# Nanobody substitutions against thioredoxin

The target is a thioredoxin from the Bacteroidota/Chlorobiota group.

Target sequence: MSTDIKTKSFSEVIKGETPVLVDFYADWCAPCRMMPPILKELKQRMGDDLNIIKIDTEKNPDVAIRYQVRGIPNLILFKNGQVLWQQAGVVPAAQLESVIRQKLSEHE

Starting nanobody, numbered sequentially along the chain: QLQLVESGGGLVQAGGSMRLSCAASGSISNSLMGWHRQAPGKQRELVAAIFVGATIYDDSVKGRFTISRDNTKNTVYLQMNSLKVEDTAVYYCARLSKTGDDVAYWGQGTQVTVSS

Here is the predicted structure of the unmutated complex.
Amino acid sequence: MSTDIKTKSFSEVIKGETPVLVDFYADWCAPCRMMPPILKELKQRMGDDLNIIKIDTEKNPDVAIRYQVRGIPNLILFKNGQVLWQQAGVVPAAQLESVIRQKLSEHE
Amino acid sequence: QLQLVESGGGLVQAGGSMRLSCAASGSISNSLMGWHRQAPGKQRELVAAIFVGATIYDDSVKGRFTISRDNTKNTVYLQMNSLKVEDTAVYYCARLSKTGDDVAYWGQGTQVTVSS
Repeated sequence: MSTDIKTKSFSEVIKGETPVLVDFYADWCAPCRMMPPILKELKQRMGDDLNIIKIDTEKNPDVAIRYQVRGIPNLILFKNGQVLWQQAGVVPAAQLESVIRQKLSEHE
Repeated sequence: QLQLVESGGGLVQAGGSMRLSCAASGSISNSLMGWHRQAPGKQRELVAAIFVGATIYDDSVKGRFTISRDNTKNTVYLQMNSLKVEDTAVYYCARLSKTGDDVAYWGQGTQVTVSS
């Protein structure tokens, strides 16, 4: 999870047809430290069906405010620039895969 | 309320091993559980945490300590190998909040003393 958002703008990243799960985090957030291994497993399960990026809320407060990030880690699923799902808190990889696939099927 | 009781601490020589146990009064199977430690004059710091399908460790203990749990016994363990004098601290079991802005629950702590 080291893709640097500086190489693309956030708005460009979320507008693609491939879904993007965004992990909003901060260095002070202890439970946020659980997300890297969970997201690694999720990427292994979903492969090219899902892109995953991380956003530091301390460095990107405008993005966090825009998408109403009110607890971290905050997980937001985007496709074609639209929010399909959002949840605060640590979530297991299998549960993430299940909810993401359900939301994608609902929005074809 | 969830109660957490640590045990297994004590005096051990450097290079030795020790296993801490944390008995929970209720189910921990879907909980984010952790071990923290507080050395004299220092702030409490996370040592290791375990969630469903994931573990993390502080860099200072990686490769030497292993966190695990037994959901049927509602118990979290910390296996500590190759102990160093620097590992001397009070060790606390915790149920951590799944978000950074919520309250955690703490045990009473168990003293670990590593002598040279």

Nothing here is measured in a lab: both the structures and the verdict on each change are computed predictions.

## Step 1: I56A + G100Y

The pair I56A + G100Y is disfavored by the calculation, so the starting design remains the current lead. In the binder's CDR2, Ile56 lies against target Arg33, Met34 and Pro37, whereas alanine only grazes the first two. In CDR3, Gly100 shares a backbone hydrogen bond with target Ile72, while tyrosine finds no lasting contact. Binder Leu46 and Tyr57 gain contacts with target Arg33, apparently too little to compensate. Either substitution could be responsible.

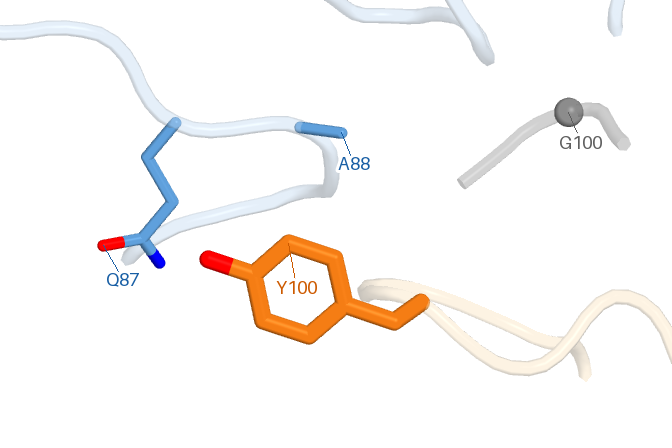
G100Y near target Gln87 and Ala88, with the old binder overlaid on the new pose, the old side chain in gray, the new one in orange and target residues in blue. Only one of the repeated predictions is pictured each time, with dashes for its possible hydrogen bonds; the text follows the consensus of the predictions, so the two can differ.

## Step 2: A54W

The calculation favors A54W, which becomes the current lead. Alanine at this CDR2 position reaches only target Pro37. Tryptophan spans target Pro37, Ile38, Glu41, Pro92 and Ala93, and hydrogen bonds to Glu41. The indole probably suits this site because it pairs a broad nonpolar face with an NH donor. Elsewhere, binder Leu46 gains contact with target Arg33 and binder Phe51 with target Met34, while binder Val52 leaves target Pro92.

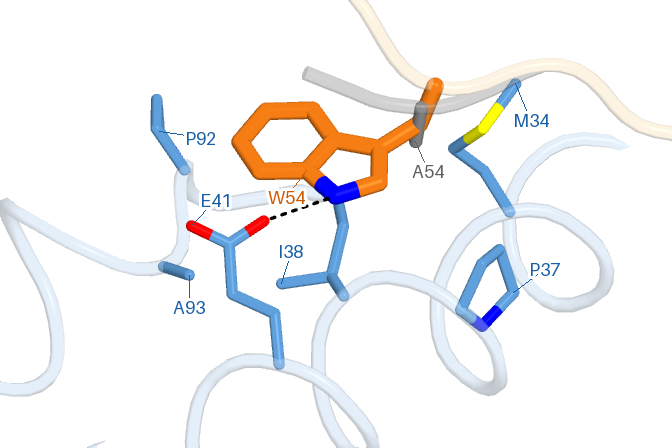
A54W with target Met34, Pro37, Ile38, Glu41, Pro92 and Ala93.

## Step 3: L32G + Y57G

Together, L32G + Y57G are strongly disfavored, and neither is kept. In the current lead, Leu32 of CDR1 rests on target Pro31 and Met34, and Tyr57 of CDR2 brushes target Arg33. The variant cannot be placed reliably on the target. Two glycines may both remove packing and loosen the loops, though their effects cannot be separated here.

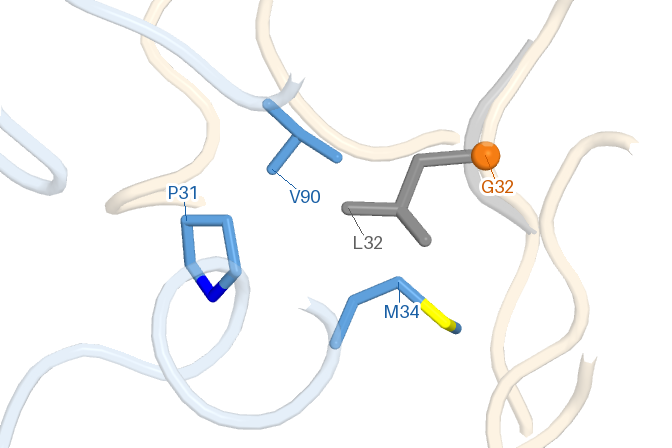
L32G, overlaid on the earlier design's pose, with target Pro31, Met34 and Val90.

## Step 4: K98L

K98L makes no appreciable difference to the calculation, and lysine stays. At this CDR3 position, both residues touch target Val90 and form a backbone hydrogen bond with it, and leucine adds contact with target Gly89. A bond between backbones needs no particular side chain, which may explain the tolerance.

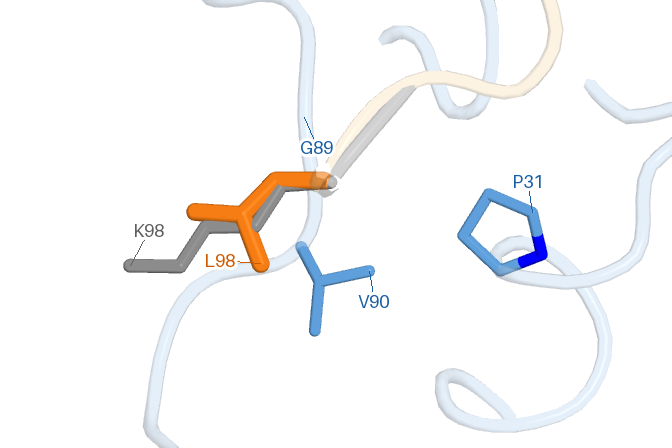
K98L with target Pro31, Gly89 and Val90.

## Step 5: F51I + W54V

With F51I + W54V, the design is heavily disfavored, so both CDR2 aromatics stay. Binder Phe51 covers target Met34, Ile38, Val90 and Pro92, of which isoleucine keeps only Met34 and Pro92. Binder Val54 meets target Met34, Pro37 and Ile38 but gives up Pro92, Ala93 and the bond to Glu41. Binder Val52 regains target Pro92, and binder Ile56 loses target Pro37. The smaller, branched side chains seem unable to cover the surface that the rings do.

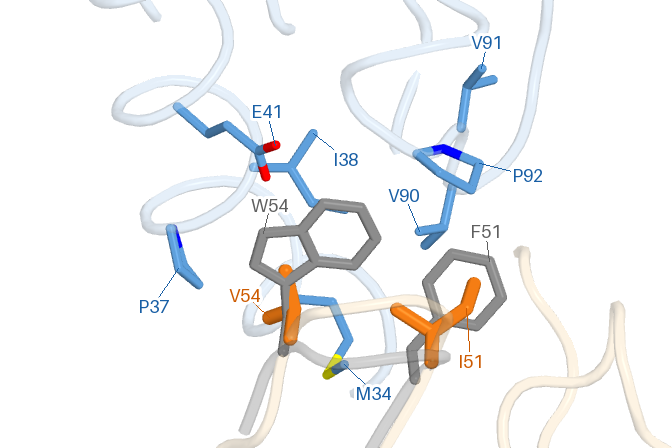
F51I + W54V with target Met34, Pro37, Ile38, Glu41, Val90, Val91 and Pro92.

## Step 6: A49V

The calculation strongly disfavors A49V, and it is dropped. Ala49 in CDR2 makes only marginal contact with target Met34, and the variant has no dependable modelled placement. The contacts do not explain so large an effect. One possibility is that valine's two extra methyl groups crowd its neighbors.

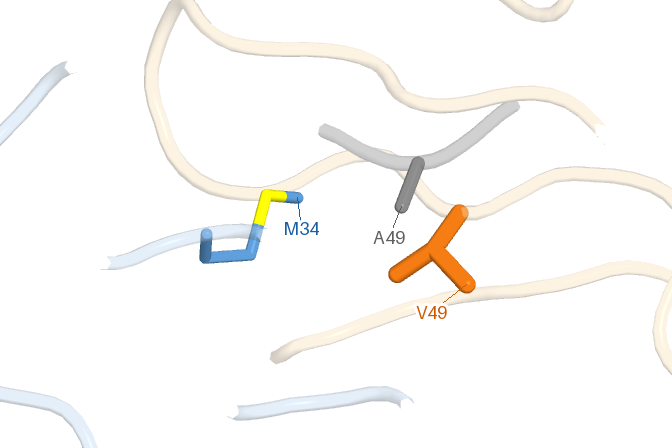
A49V beside target Met34.

## Step 7: I50H + I56F

I50H + I56F is sharply disfavored, leaving the current lead in place. In CDR2, Ile50 just skims target Met34, while Ile56 sits against target Arg33, Met34 and Pro37. The variant's position on the target is too uncertain for new contacts to be read. A polar histidine could unsettle the loop, or phenylalanine could fit poorly against the target helix.

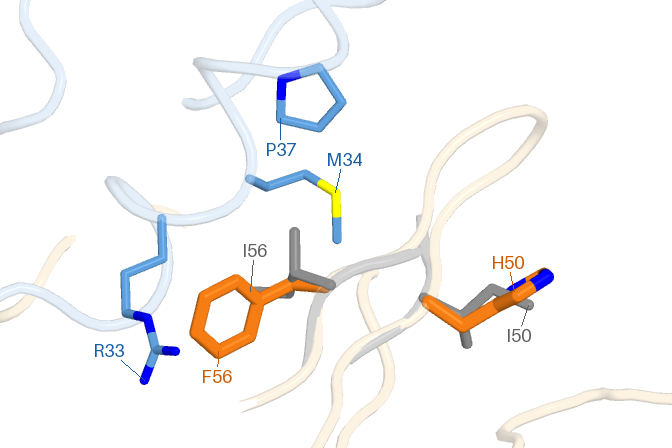
I50H + I56F, overlaid on the earlier design's pose, with target Arg33, Met34 and Pro37.

## Step 8: I56L

On its own, I56L is strongly disfavored by the calculation, so isoleucine stays. Binder Leu56 keeps contact with target Arg33 but loses Met34 and Pro37. The two side chains are isomers, which points to shape as the cause: branching next to the backbone may help isoleucine lie along this helix.

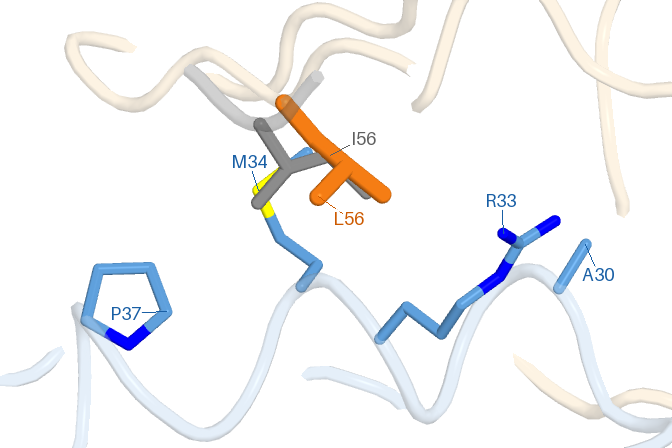
I56L with target Ala30, Arg33, Met34 and Pro37.

## Step 9: V52Y + D58E

V52Y + D58E is favored, and both CDR2 substitutions join A54W in the current lead. Binder Val52 has no persistent target contact, whereas tyrosine reaches target Pro92, and aromatic rings often sit well against proline. Binder Asp58 only grazes target Arg33, while glutamate, one methylene longer, forms a salt bridge with it. Both are plausible gains, but this step isolates neither.

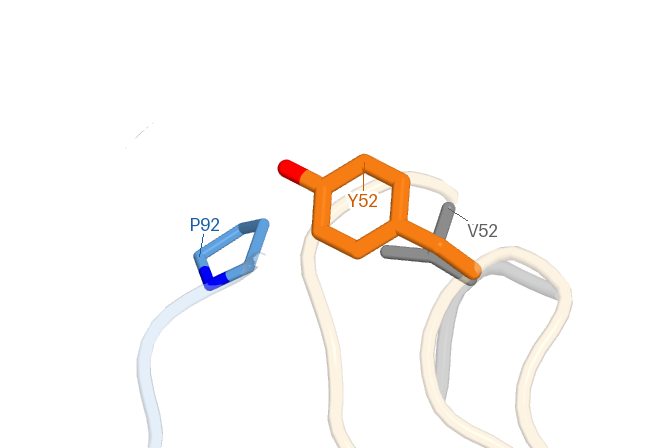
V52Y beside target Pro92.

## Step 10: K98L

Applied to the updated lead, K98L is neither favored nor disfavored, and it is not carried forward. Binder Lys98 touches target Gly89 and hydrogen bonds to Val90, backbone to backbone. Leucine preserves both interactions and adds packing against Val90, with no evident benefit.

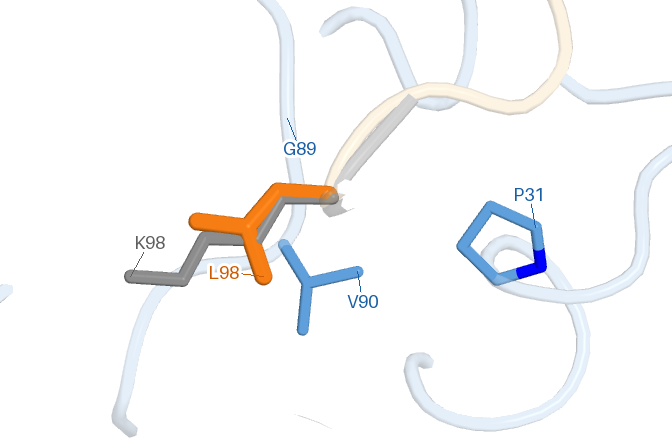
K98L alongside target Pro31, Gly89 and Val90.

## Step 11: F51G

The calculation heavily disfavors F51G, and phenylalanine is retained. Binder Phe51 bridges Met34 and Ile38 on the target helix and Val90, Val91 and Pro92 in a target loop. With glycine, no convincing arrangement of the complex emerges. This single substitution suggests that the ring is a central hydrophobic anchor.

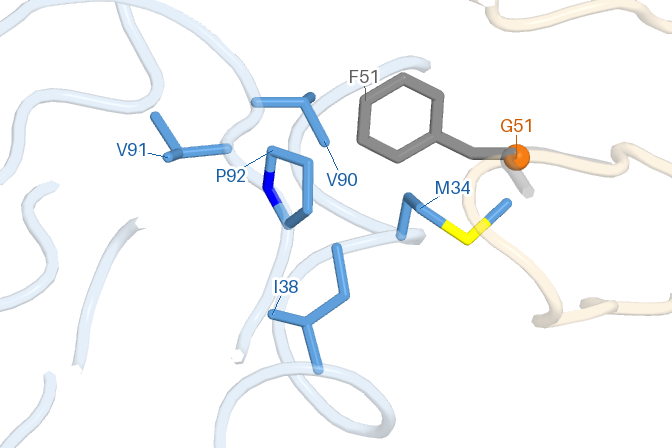
F51G, overlaid on the earlier design's pose, with target Met34, Ile38, Val90, Val91 and Pro92.

## Step 12: I50V

I50V comes out about neutral, so the current lead is unchanged. Both isoleucine and valine make only glancing contact with target Met34. Valine keeps the branched, nonpolar character of this binder position, and the missing carbon appears to matter little.

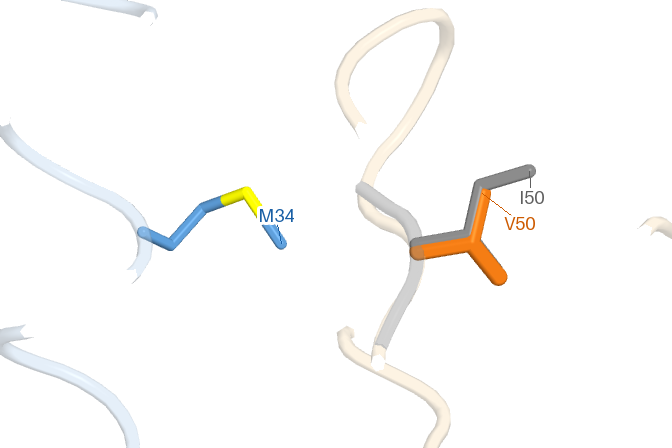
I50V beside target Met34.

## Step 13: L32N

L32N is strongly disfavored and is set aside. Binder Leu32 lies against target Pro31 and Met34, whereas the asparagine variant has no trustworthy placement. Asparagine is roughly similar in shape but polar, so this patch probably needs a nonpolar partner. That reading also fits the glycine in step 3.

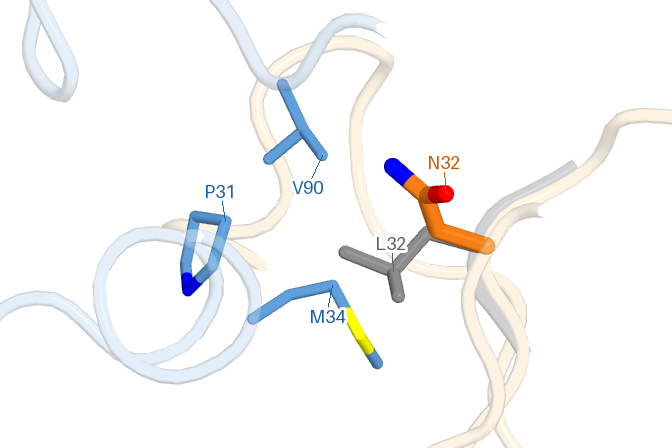
L32N, overlaid on the earlier design's pose, with target Pro31, Met34 and Val90.

## Step 14: W54M

W54M is disfavored by a wide margin, and tryptophan stays. Binder Met54 still touches target Pro37 and Ile38 but loses Pro92, Ala93 and Glu41, including the hydrogen bond. As with alanine and valine here, being nonpolar seems insufficient without the indole's breadth or its donor.

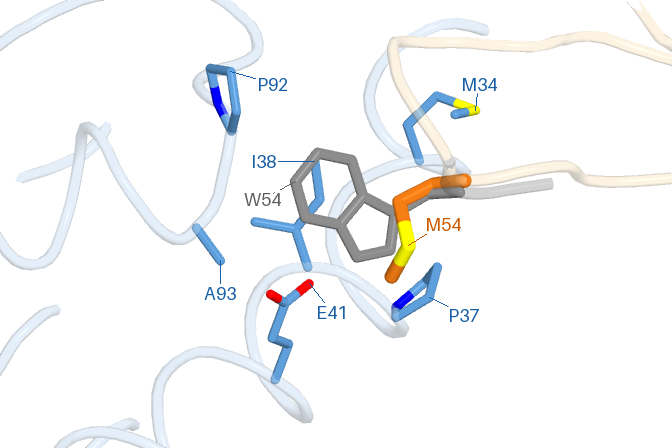
W54M with target Met34, Pro37, Ile38, Glu41, Pro92 and Ala93.

## Step 15: S97G

The calculation favors S97G, which enters the current lead. This CDR3 position hardly meets target Pro31 before or after. The contacts change at binder Thr99, which now also rests on target Gly71 and Ile72. The benefit is therefore probably indirect, with glycine's small size or backbone freedom letting the loop settle against the target.

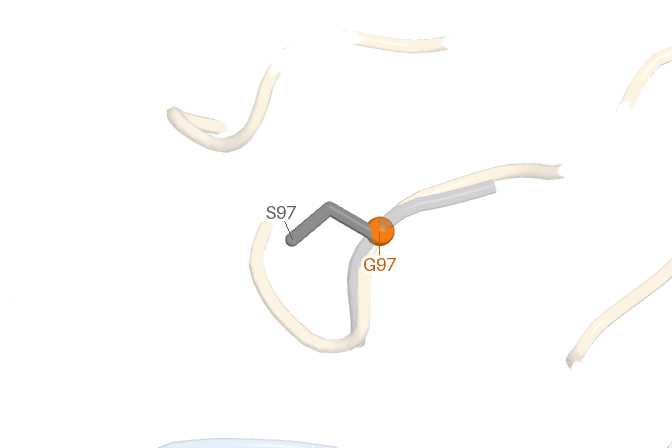
S97G, with no target residue close enough to be drawn.

## Step 16: G97I

G97I is disfavored by the calculation, so glycine remains. Isoleucine likewise only brushes target Pro31, but other contacts shift. Binder Leu46, Ile56 and Thr99 lose target Arg33, Pro37 and Gly71, respectively. In exchange, binder Tyr57 gains a backbone hydrogen bond to target Arg33, and binder Asp101 meets target Trp28. Bulk here may alter how the whole nanobody sits.

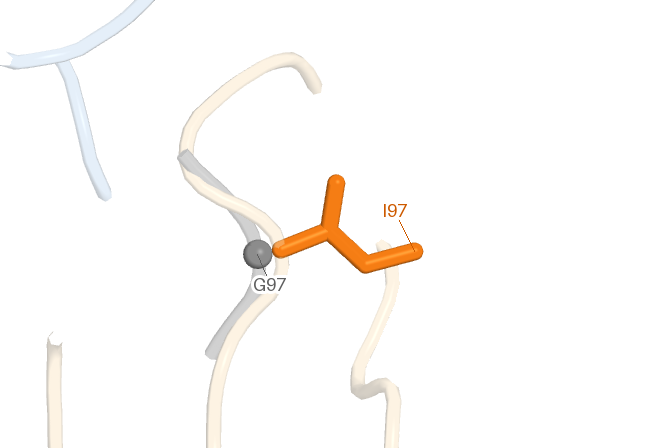
G97I, with no target residue near enough to appear.

## Step 17: E58Q + T99I

The calculation is essentially indifferent to E58Q + T99I, and neither is adopted. In the current lead, binder Glu58 now only grazes target Arg33, and glutamine makes no consistent contact, so the salt bridge of step 9 may be dispensable. Binder Ile99 keeps threonine's contacts with target Gly71 and Ala88 but loses Ile72. Both positions look tolerant, although opposing effects could cancel.

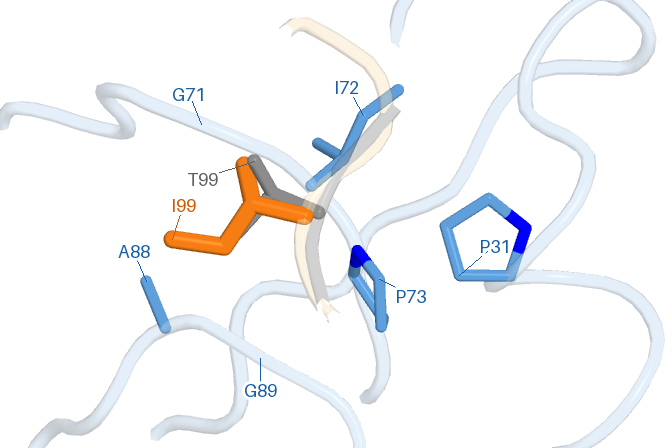
T99I with target Pro31, Gly71, Ile72, Pro73, Ala88 and Gly89.

## The final design: V52Y + A54W + D58E + S97G

The best design overall is the lead from step 15. It is strongly favored over the start, and its interface is predicted with confidence.

Final sequence: QLQLVESGGGLVQAGGSMRLSCAASGSISNSLMGWHRQAPGKQRELVAAIFYGWTIYEDSVKGRFTISRDNTKNTVYLQMNSLKVEDTAVYYCARLGKTGDDVAYWGQGTQVTVSS

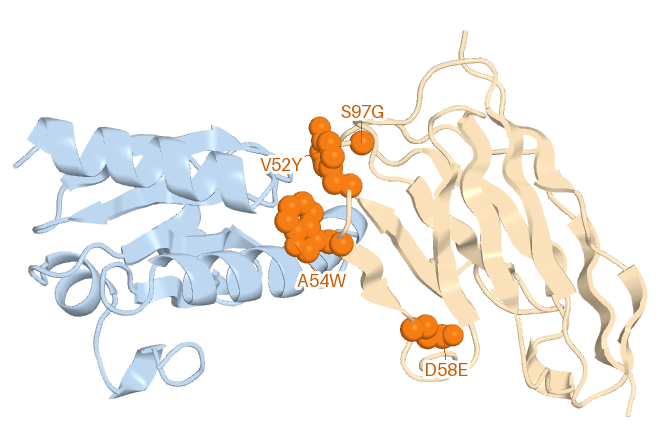
The whole final complex, with the target in pale blue, the binder in pale orange and the side chains that differ from the start as orange spheres.

## What this target wants from a binder

The predictions favor a binder that covers the largely nonpolar surface formed by target Pro31, Met34, Pro37 and Ile38 and the neighboring stretch from Val90 to Ala93. Binder positions 32, 51, 54 and 56 carry this interface. The preferred side chains are a nonpolar leucine at 32, an aromatic phenylalanine at 51 to bridge helix and loop, a tryptophan at 54 that also bonds to target Glu41, and a beta-branched isoleucine at 56.

At the edges, the predictions favor binder Tyr52 and Glu58 as a pair, near target Pro92 and Arg33. In CDR3 they favor glycine at 97, and the best design keeps backbone hydrogen bonds from binder positions 98 and 100 to target Val90 and Ile72. Lysine and leucine serve about equally at binder position 98, as do isoleucine and valine at 50.

The calculation argues against shrinking the binder's aromatic anchors, making position 32 polar, or adding bulk at 49 or 97. Even a conservative exchange needs care, since leucine in place of Ile56 is strongly disfavored.